Antibody Fv variants against an ANR family transcriptional regulator

Target, an ANR family transcriptional regulator from Pasteurellaceae: MNKNINNFNRFKYYSEQAAKNERCGELQDAKEQWAIAELNAPGVKNREWCKYRAKFCERVLSKPF

Starting Fv, with each chain numbered sequentially: VH: EVQLQQSGPELVKPGASVKMSCKASGYTDINFVMNWVKQSHGKSLEWIGRIVSLNDQTFYNQKFKGKATLTVDKSSRTAHMELRSLTSADSALYFCVRRGNTGGQDGDYWGQGTTVTVSS VL: DILLTQSPAILSVSPGERVSFSCRASQSVFFNLHWYQQRTNGSPRLVIKYAEILLSGIPSRFSGSGSGTDFTLSINSVESEDIADYYCQQKNLDQNTFGGGTKLEIK

Co-folded model of the target and the binder:
């Protein structure tokens, strides 16, 4: 009966790691960790936020100069 | 096809410095993170550090602070590593490594390695 | 510092056998454990990320499992092309460390 607790722990961990990586310019790792956080997110708003952040990282990674 | 091309082998004397290069081909982006890894005598892998091309921020393994210096030339998309005060312990194969590009690649790319041989 | 210990140093198996590689972390790394293959004279290649996610282009006979401190890479039917050294890696913003490697040999 701890499946939701394990999912929340994964969500919290990877969303925090993704945010740190994003701030440090590690956008490929951040994108991947936002995707893991999305899969484990509690509720629609958190899931959409993770998805939005992953897409943002992807856009910056693909942007030519 | 994406490739990381590293500079050729170096034979150097103790106490000298060496600067090696790593250039990406097939990439168009200049926002990347380049990692460097030392492989001693075909086995031991050690992370040296990384440089973030966006802001030139560097992160070093504490073991390599003072030994290695990482830089990036954004205009040529070339990363460099300088090793100073060389000893025989620095003789190794040195790789540059970056994560896959944004075109759906999910792995990483390793250069072919630069061999450094320190001999008296 | 987080240390990764791989055991054994050498695995020697017959073609078609199942083999498992062990990696133990000195502290929990959650799922941030990755596996690399390095063939003789080649550069390392990522085969598993985040303990269990198989990279595209890697044969389905490879799998990964574990979390926290104990991790396993498995090949369920070894082929000659799998002869290589295998390394585990953990990384975060502060640390990036590799295990000492396990050599796979085919009898």
């Amino acid at each position: 009966m701890n499946k939701n607790i394990n999912n929340f722990n994964r969500f919290k961990y990877y969303s925090e790691q993704a945010a740190k990586n994003e701030r440090c310019g590690e956008l490929q790792d951040a994108k991947e960790q936002w995707a893991i956080a999305e899969l484990n997110a509690p509720g629609v708003k958190n899931r959409e936020w993770c998805k939005y952040r992953a897409k943002f990282c992807e856009r910056v990674l693909s942007k030519p100069f | 096809e994406v490739q990381l091309q590293q500079s050729g082998p170096e034979l150097v004397k103790p106490g000298a410095s060496v600067k090696m290069s790593c250039k990406a081909s097939g990439y168009t982006d200049i926002n990347f993170v380049m990692n460097w890894v030392k492989q001693s005598h075909g086995k031991s892998l050690e992370w040296i550090g990384r440089i973030v091309s966006l802001n030139d921020q560097t992160f070093y393994n504490q073991k390599f602070k003072g030994k290695a210096t990482l830089t990036v030339d954004k205009s040529s998309r070339t990363a460099h590593m300088e090793l100073r005060s060389l000893t025989s312990a620095d003789s190794a194969l040195y790789f540059c490594v970056r994560r896959g590009n944004t075109g759906g690649q999910d792995g990483d790319y390793w250069g072919q390695g630069t061999t450094v041989t320190v001999s008296s | 510092d987080i240390l990764l210990t791989q055991s054994p140093a050498i695995l020697s198996v017959s073609p078609g056998e199942r083999v498992s590689f062990s990696c133990r972390a000195s502290q929990s790394v959650f799922f941030n454990l990755h596996w690399y293959q390095q063939r003789t004279n080649g550069s390392p290649r990522l085969v598993i990320k985040y303990a269990e996610i198989l990279l595209s282009g890697i044969p389905s006979r490879f799998s990964g499992s574990g979390s926290g401190t104990d991790f396993t890479l498995s090949i369920n039917s070894v082929e000659s092309e799998d002869i290589a050294d295998y390394y585990c890696q953990q990384k975060n913003l502060d640390q990036n460390t590799f295990g000492g490697g396990t050599k796979l040999e085919i009898k």

All structures here are computed, and every gain, loss or tie is a prediction rather than a measurement.

1. Heavy G100L + light K91N + light N92D underperforms the starting sequence in silico. Light K91 forms a salt bridge with target D29, which asparagine reduces to a neutral hydrogen bond. Little comes in return: heavy L100 only grazes target Q28, as the glycine does, and light D92 hardly reaches target Q17. The lost charge pair may contribute, but the three substitutions cannot be separated.

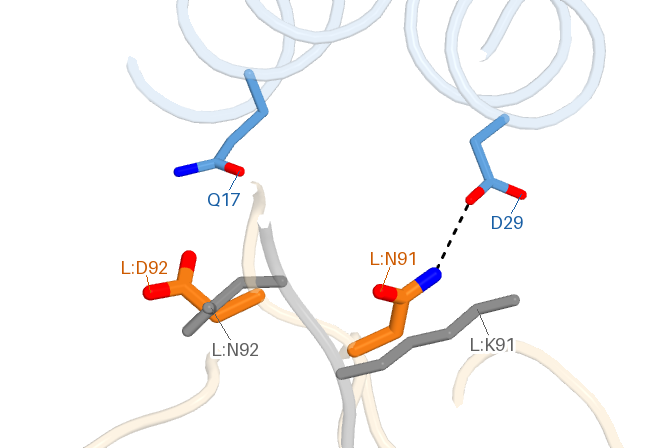
Light K91N + N92D with target Q17 and D29, showing old side chains in gray, new ones in orange and target residues in blue. The close-ups each come from a single predicted structure, whose polar contacts are dashed; the text follows the consensus of the predictions, so the two can differ.

2. Heavy N31W + light Y50N is a poorer predicted binder. The tryptophan packs on target P64, where heavy N31 only brushes V60 and L61. In CDR-L2, however, light Y50 lies against target Y14, Q33 and I36, and the small asparagine gives up nearly all of that surface. This loss plausibly outweighs the new contact.

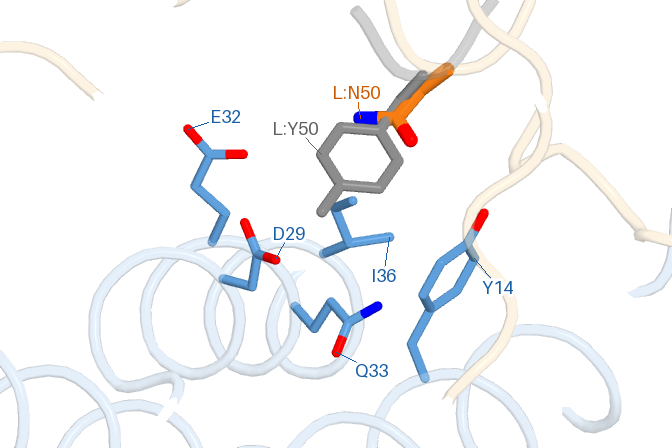
Light Y50N with target Y14, D29, E32, Q33 and I36.

3. Heavy V33Y leaves predicted binding about the same. The CDR-H1 valine packs on target E26, while tyrosine covers both G25 and E26 and hydrogen bonds to their backbone. Light-chain contacts shift too, with gains on target Y13 and E26 and losses on R10 and N21, so the changes may cancel. The starting sequence remains the parent sequence.

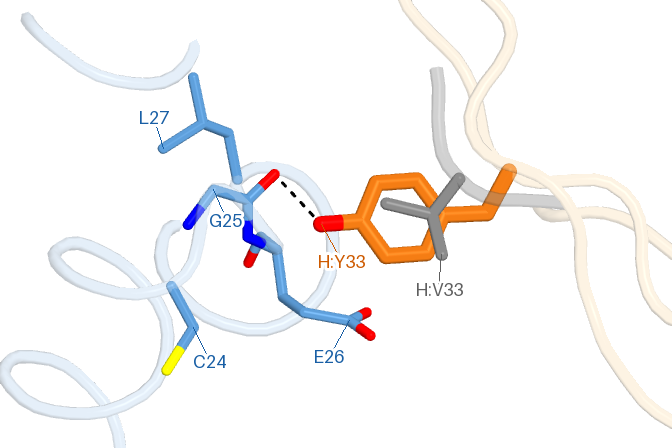
Heavy V33Y with target C24, G25, E26 and L27.

4. Heavy R99Y + light Y50T is predicted to impair binding severely. The model cannot place this variant reliably, so its new contacts are unknown. It lacks both the CDR-H3 arginine that pairs with target D29 and E32 and the light-chain ring that covers target Y14, Q33 and I36. Removing two neighboring anchors together is a likely explanation.

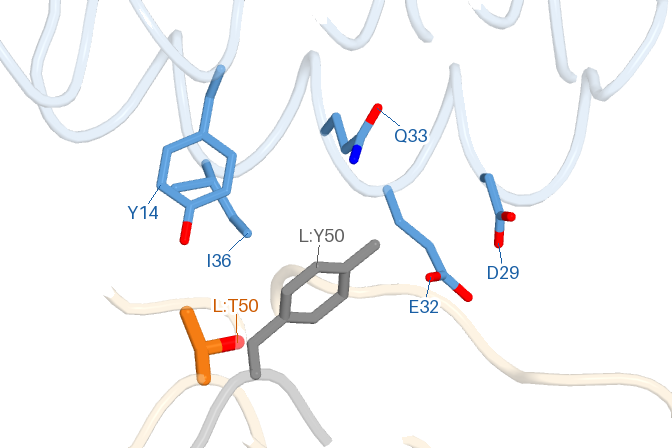
Light Y50T with target Y14, D29, E32, Q33 and I36.

5. With heavy V33L + light N32P + light L93H, predicted binding is weaker. Heavy L33 packs on target E26 just as valine does. Light P32 stays against target Y13, but proline has no polar side chain to keep the asparagine's hydrogen bonds to Y13 and Y14. Light H93 retains target K20 and gains a backbone hydrogen bond to Q17, yet loses the leucine's packing on N21 and C24. Either light-chain change could be responsible.

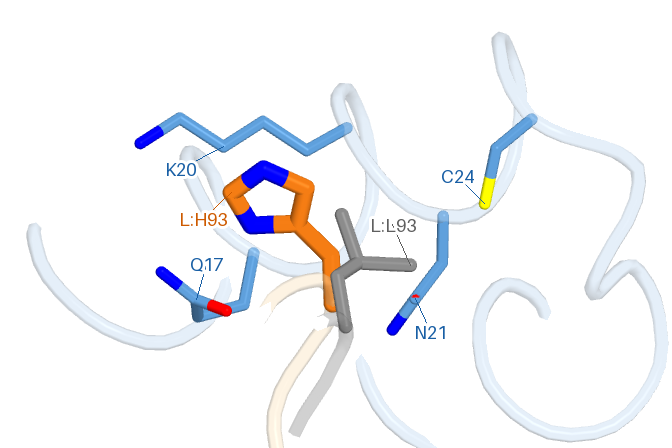
Light L93H with target Q17, K20, N21 and C24.

6. Heavy N31H + heavy V33T + light F31Y outperforms the parent sequence in silico and replaces it. Where asparagine hardly touches the target, heavy H31 packs on L61 and F65 and hydrogen bonds to the backbone of K63 and F65. Heavy T33 keeps valine's shape and its packing on target E26, while its hydroxyl adds a hydrogen bond to that residue. Light Y31 holds target R10 and Y14 and also reaches Y13. Each looks useful, though none is tested alone. The gain comes despite losing the salt bridge from light K91 to target D29, so that pair appears dispensable here.

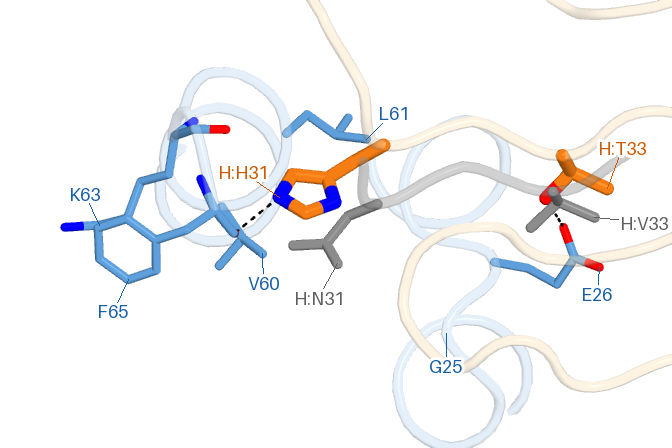
Heavy N31H + V33T with target G25, E26, V60, L61, K63 and F65.

7. Heavy I30Y + light Y50K is inferior by the score. Heavy Y30 shifts from target P64 and F65 to S62, K63 and P64, with a main-chain hydrogen bond to L61. In the parent sequence, light Y50 packs on target Y14, E32, Q33 and I36 and hydrogen bonds to E32 and Q33. Lysine might seem a good partner for E32, but it only skims this patch, suggesting that charge cannot stand in for the ring's broad face.

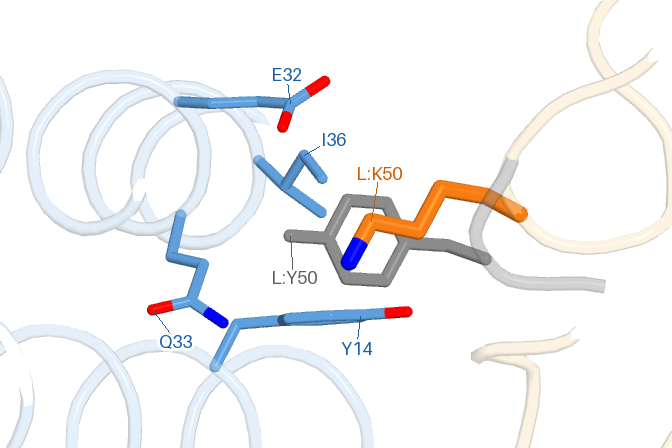
Light Y50K with target Y14, E32, Q33 and I36.

8. Heavy G100P + heavy D106G gives a poorer predicted binder. Removing heavy D106 relieves a like-charge approach to target E32, and heavy N101 picks up hydrogen bonds to target Q28 and K31. But heavy G100 loses its backbone hydrogen bond to target Q28, and heavy R99 stops packing there. Proline has no amide hydrogen and restricts the backbone, so an altered CDR-H3 shape may be the cost.

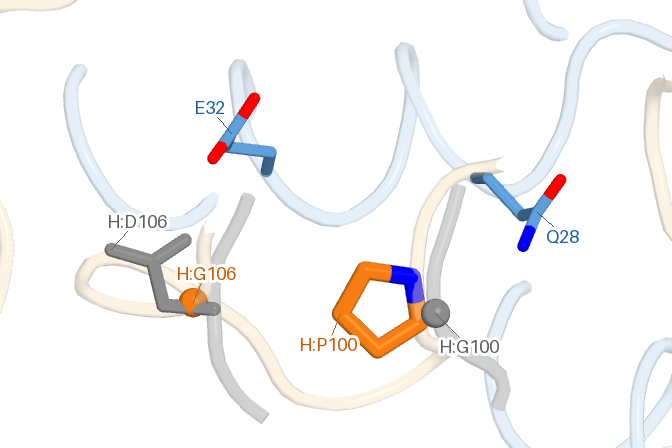
Heavy G100P + D106G with target Q28 and E32.

9. Heavy R99L + light Y50I underperforms by a wide margin in silico. Heavy L99 packs on target Q28 and D29 but cannot form the arginine's salt bridges with D29 and E32. Light I50 keeps only target I36 and loses the tyrosine's hydrogen bonds. Aliphatic side chains seem ill suited to this acidic, polar stretch, although each one's share of the drop is unknown.

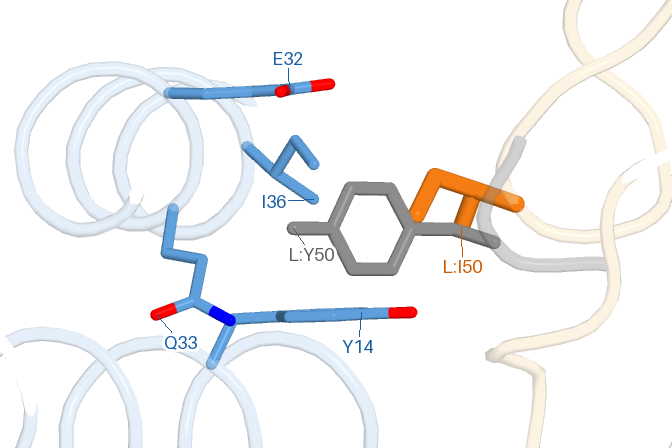
Light Y50I with target Y14, E32, Q33 and I36.

10. Predicted binding falls with heavy T33Y + heavy V52I + light L93I. Heavy Y33 trades threonine's hydrogen bond to target E26 for bonds to the backbone of G25 and L27. Heavy I52, though larger than valine, loosens the CDR-H2 contact with target G25, and light I93 keeps target K20 and C24 but misses N21. Heavy L54 also leaves target L27. The fit around this target loop seems sensitive to side-chain shape.

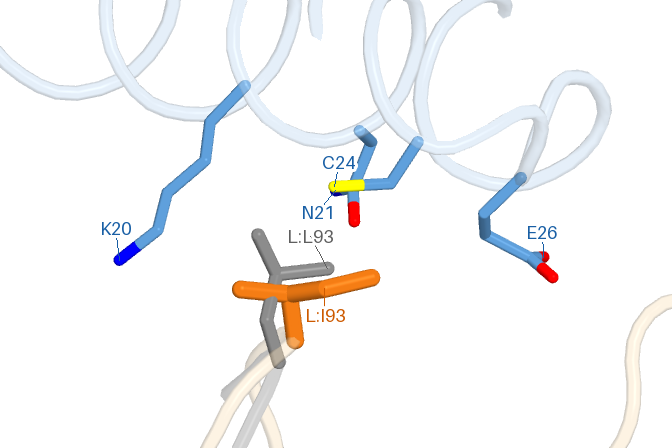
Light L93I with target K20, N21, C24 and E26.

11. Heavy R50D + light L93G is predicted to impair binding. Heavy R50 packs on target E26 and forms a salt bridge with it, whereas aspartate puts a negative charge beside that glutamate. In CDR-L3, glycine abandons the leucine's packing on target K20, N21 and C24. Both changes look unfavorable, and the return of the salt bridge between light K91 and target D29 does not rescue the variant.

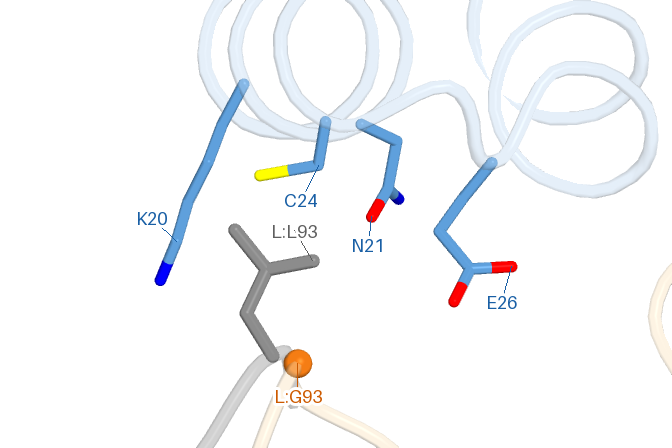
Light L93G with target K20, N21, C24 and E26.

12. Heavy F32Y + light L93Y underperforms in silico. Heavy F32 only grazes target Q28, and tyrosine makes no lasting contact. Light Y93 packs on target K20 and C24 but not N21, so its bulk buys no extra reach. The hydrogen bond from light Y50 to target E32 and the packing of heavy L54 on target L27 also disappear, hinting at a small shift of the whole Fv.

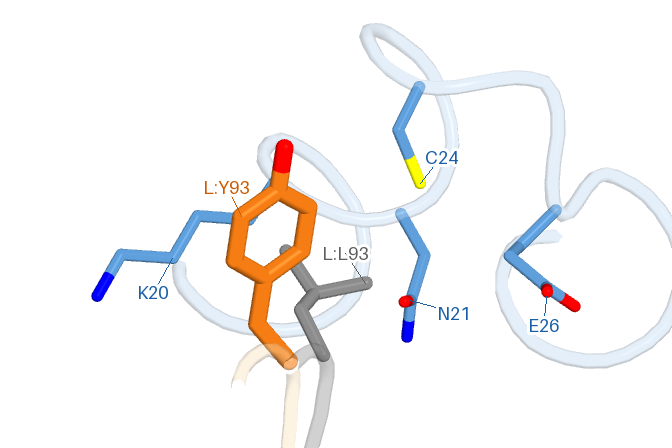
Light L93Y with target K20, N21, C24 and E26.

13. Heavy D29E is a better predicted binder and becomes the parent sequence. The CDR-H1 aspartate falls just short of target L61, while glutamate, one methylene longer, packs against it. Heavy T33 gains a backbone hydrogen bond to target Q28, though heavy I30 loses target F65. The gain belongs to this single substitution, and since the charge is unchanged, reach is the likely reason.

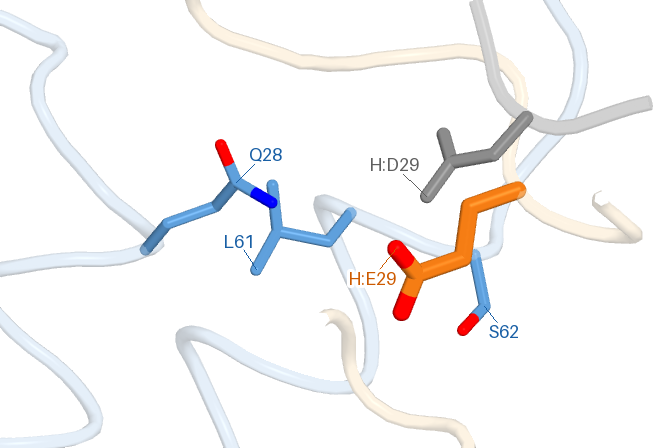
Heavy D29E with target Q28, L61 and S62.

14. Heavy I30T + heavy R99K is superior by the score, and both substitutions are carried forward. Heavy I30 packs only on target P64, whereas the smaller threonine settles along S62, K63, P64 and F65. In the current parent sequence, heavy R99 contacts target Q28 without its earlier salt bridges. Lysine packs on target Q28 and D29 and restores the pairing with D29 and E32. Heavy L54 also gains target V60, and framework heavy R77 gains F65. Either substitution, or both, could drive the improvement.

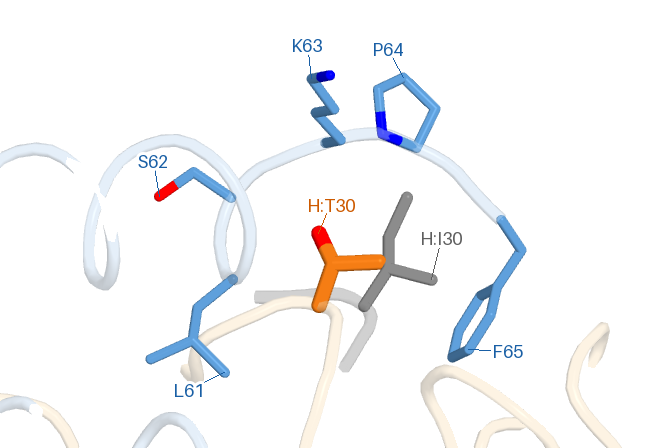
Heavy I30T with target L61, S62, K63, P64 and F65.

15. Heavy N101K makes no clear difference to predicted binding and is not kept. Neither side chain holds a contact with the target from this CDR-H3 position, so the added charge apparently has no partner.

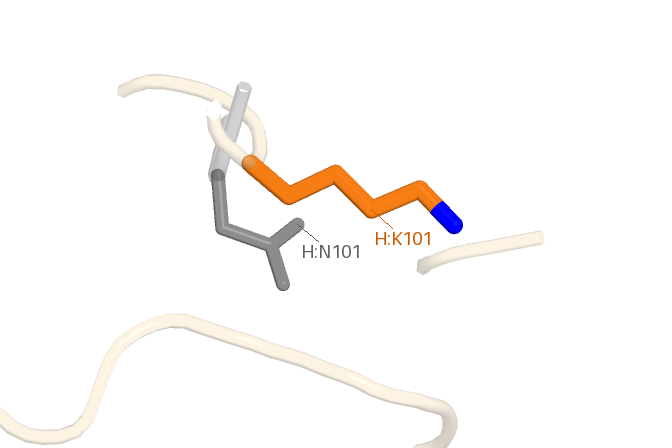
Heavy N101K, with no target residue near enough to draw.

16. Light Y31I makes predicted binding much weaker. Isoleucine still packs on target R10 and Y14 but loses Y13. Further off, light Y50 loses its hydrogen bond to target Q33, and heavy H31 its main-chain bond to target L61. The substitution is isolated, so this CDR-L1 position clearly matters in the model. A ring probably suits the target's tyrosines and arginine better than a short branched chain, though the local contacts only partly explain so large a drop.

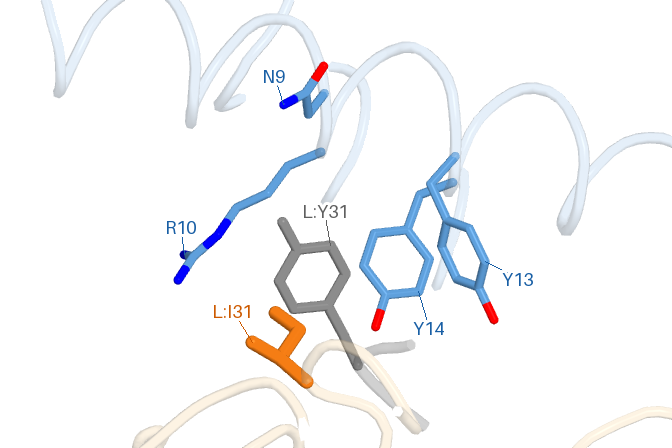
Light Y31I with target N9, R10, Y13 and Y14.

The best design overall is variant 14, which carries heavy D29E + I30T + N31H + V33T + R99K and light F31Y. It is a far better predicted binder than the start, and its interface is modelled with confidence.

Final sequence: VH: EVQLQQSGPELVKPGASVKMSCKASGYTETHFTMNWVKQSHGKSLEWIGRIVSLNDQTFYNQKFKGKATLTVDKSSRTAHMELRSLTSADSALYFCVRKGNTGGQDGDYWGQGTTVTVSS VL: DILLTQSPAILSVSPGERVSFSCRASQSVFYNLHWYQQRTNGSPRLVIKYAEILLSGIPSRFSGSGSGTDFTLSINSVESEDIADYYCQQKNLDQNTFGGGTKLEIK

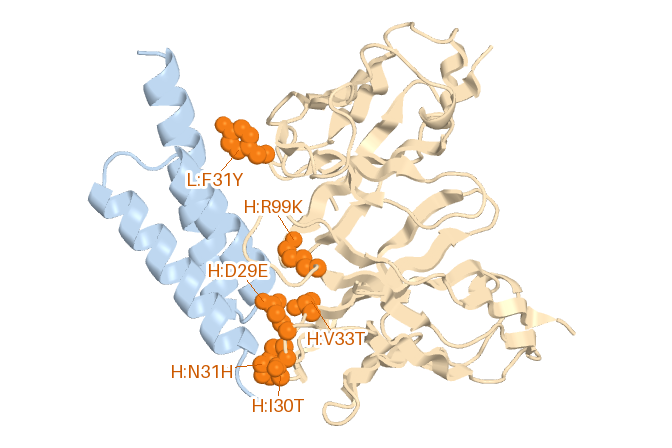
The final complex, with the target in pale blue, the binder in pale orange and side chains that differ from the start as orange spheres.

The predictions favor aromatic residues against the target's helical face: tyrosine at light 31 for target R10, Y13 and Y14, and tyrosine at light 50 for target Y14, E32, Q33 and I36. They favor positive charge opposite the target's acids, with heavy R50 on target E26, heavy K99 on target D29 and E32, and framework light K49 on target E32. Leucine at light 93 covers target K20 and C24.

In CDR-H1, the modelled preference is for polar side chains that also pack. Heavy T30 and H31 follow the target's C-terminal residues, and heavy T33 hydrogen bonds to target E26. Heavy E29 ends up hydrogen bonded to target Q28 and paired with K31, despite lying near E58.

The clearest thing to avoid is isoleucine in place of the ring at light 31. The predictions also disfavor replacing light Y50 or L93, removing the positive charge at heavy 50 or 99, and putting proline at heavy 100 or light 32, though these were all tested only alongside other substitutions.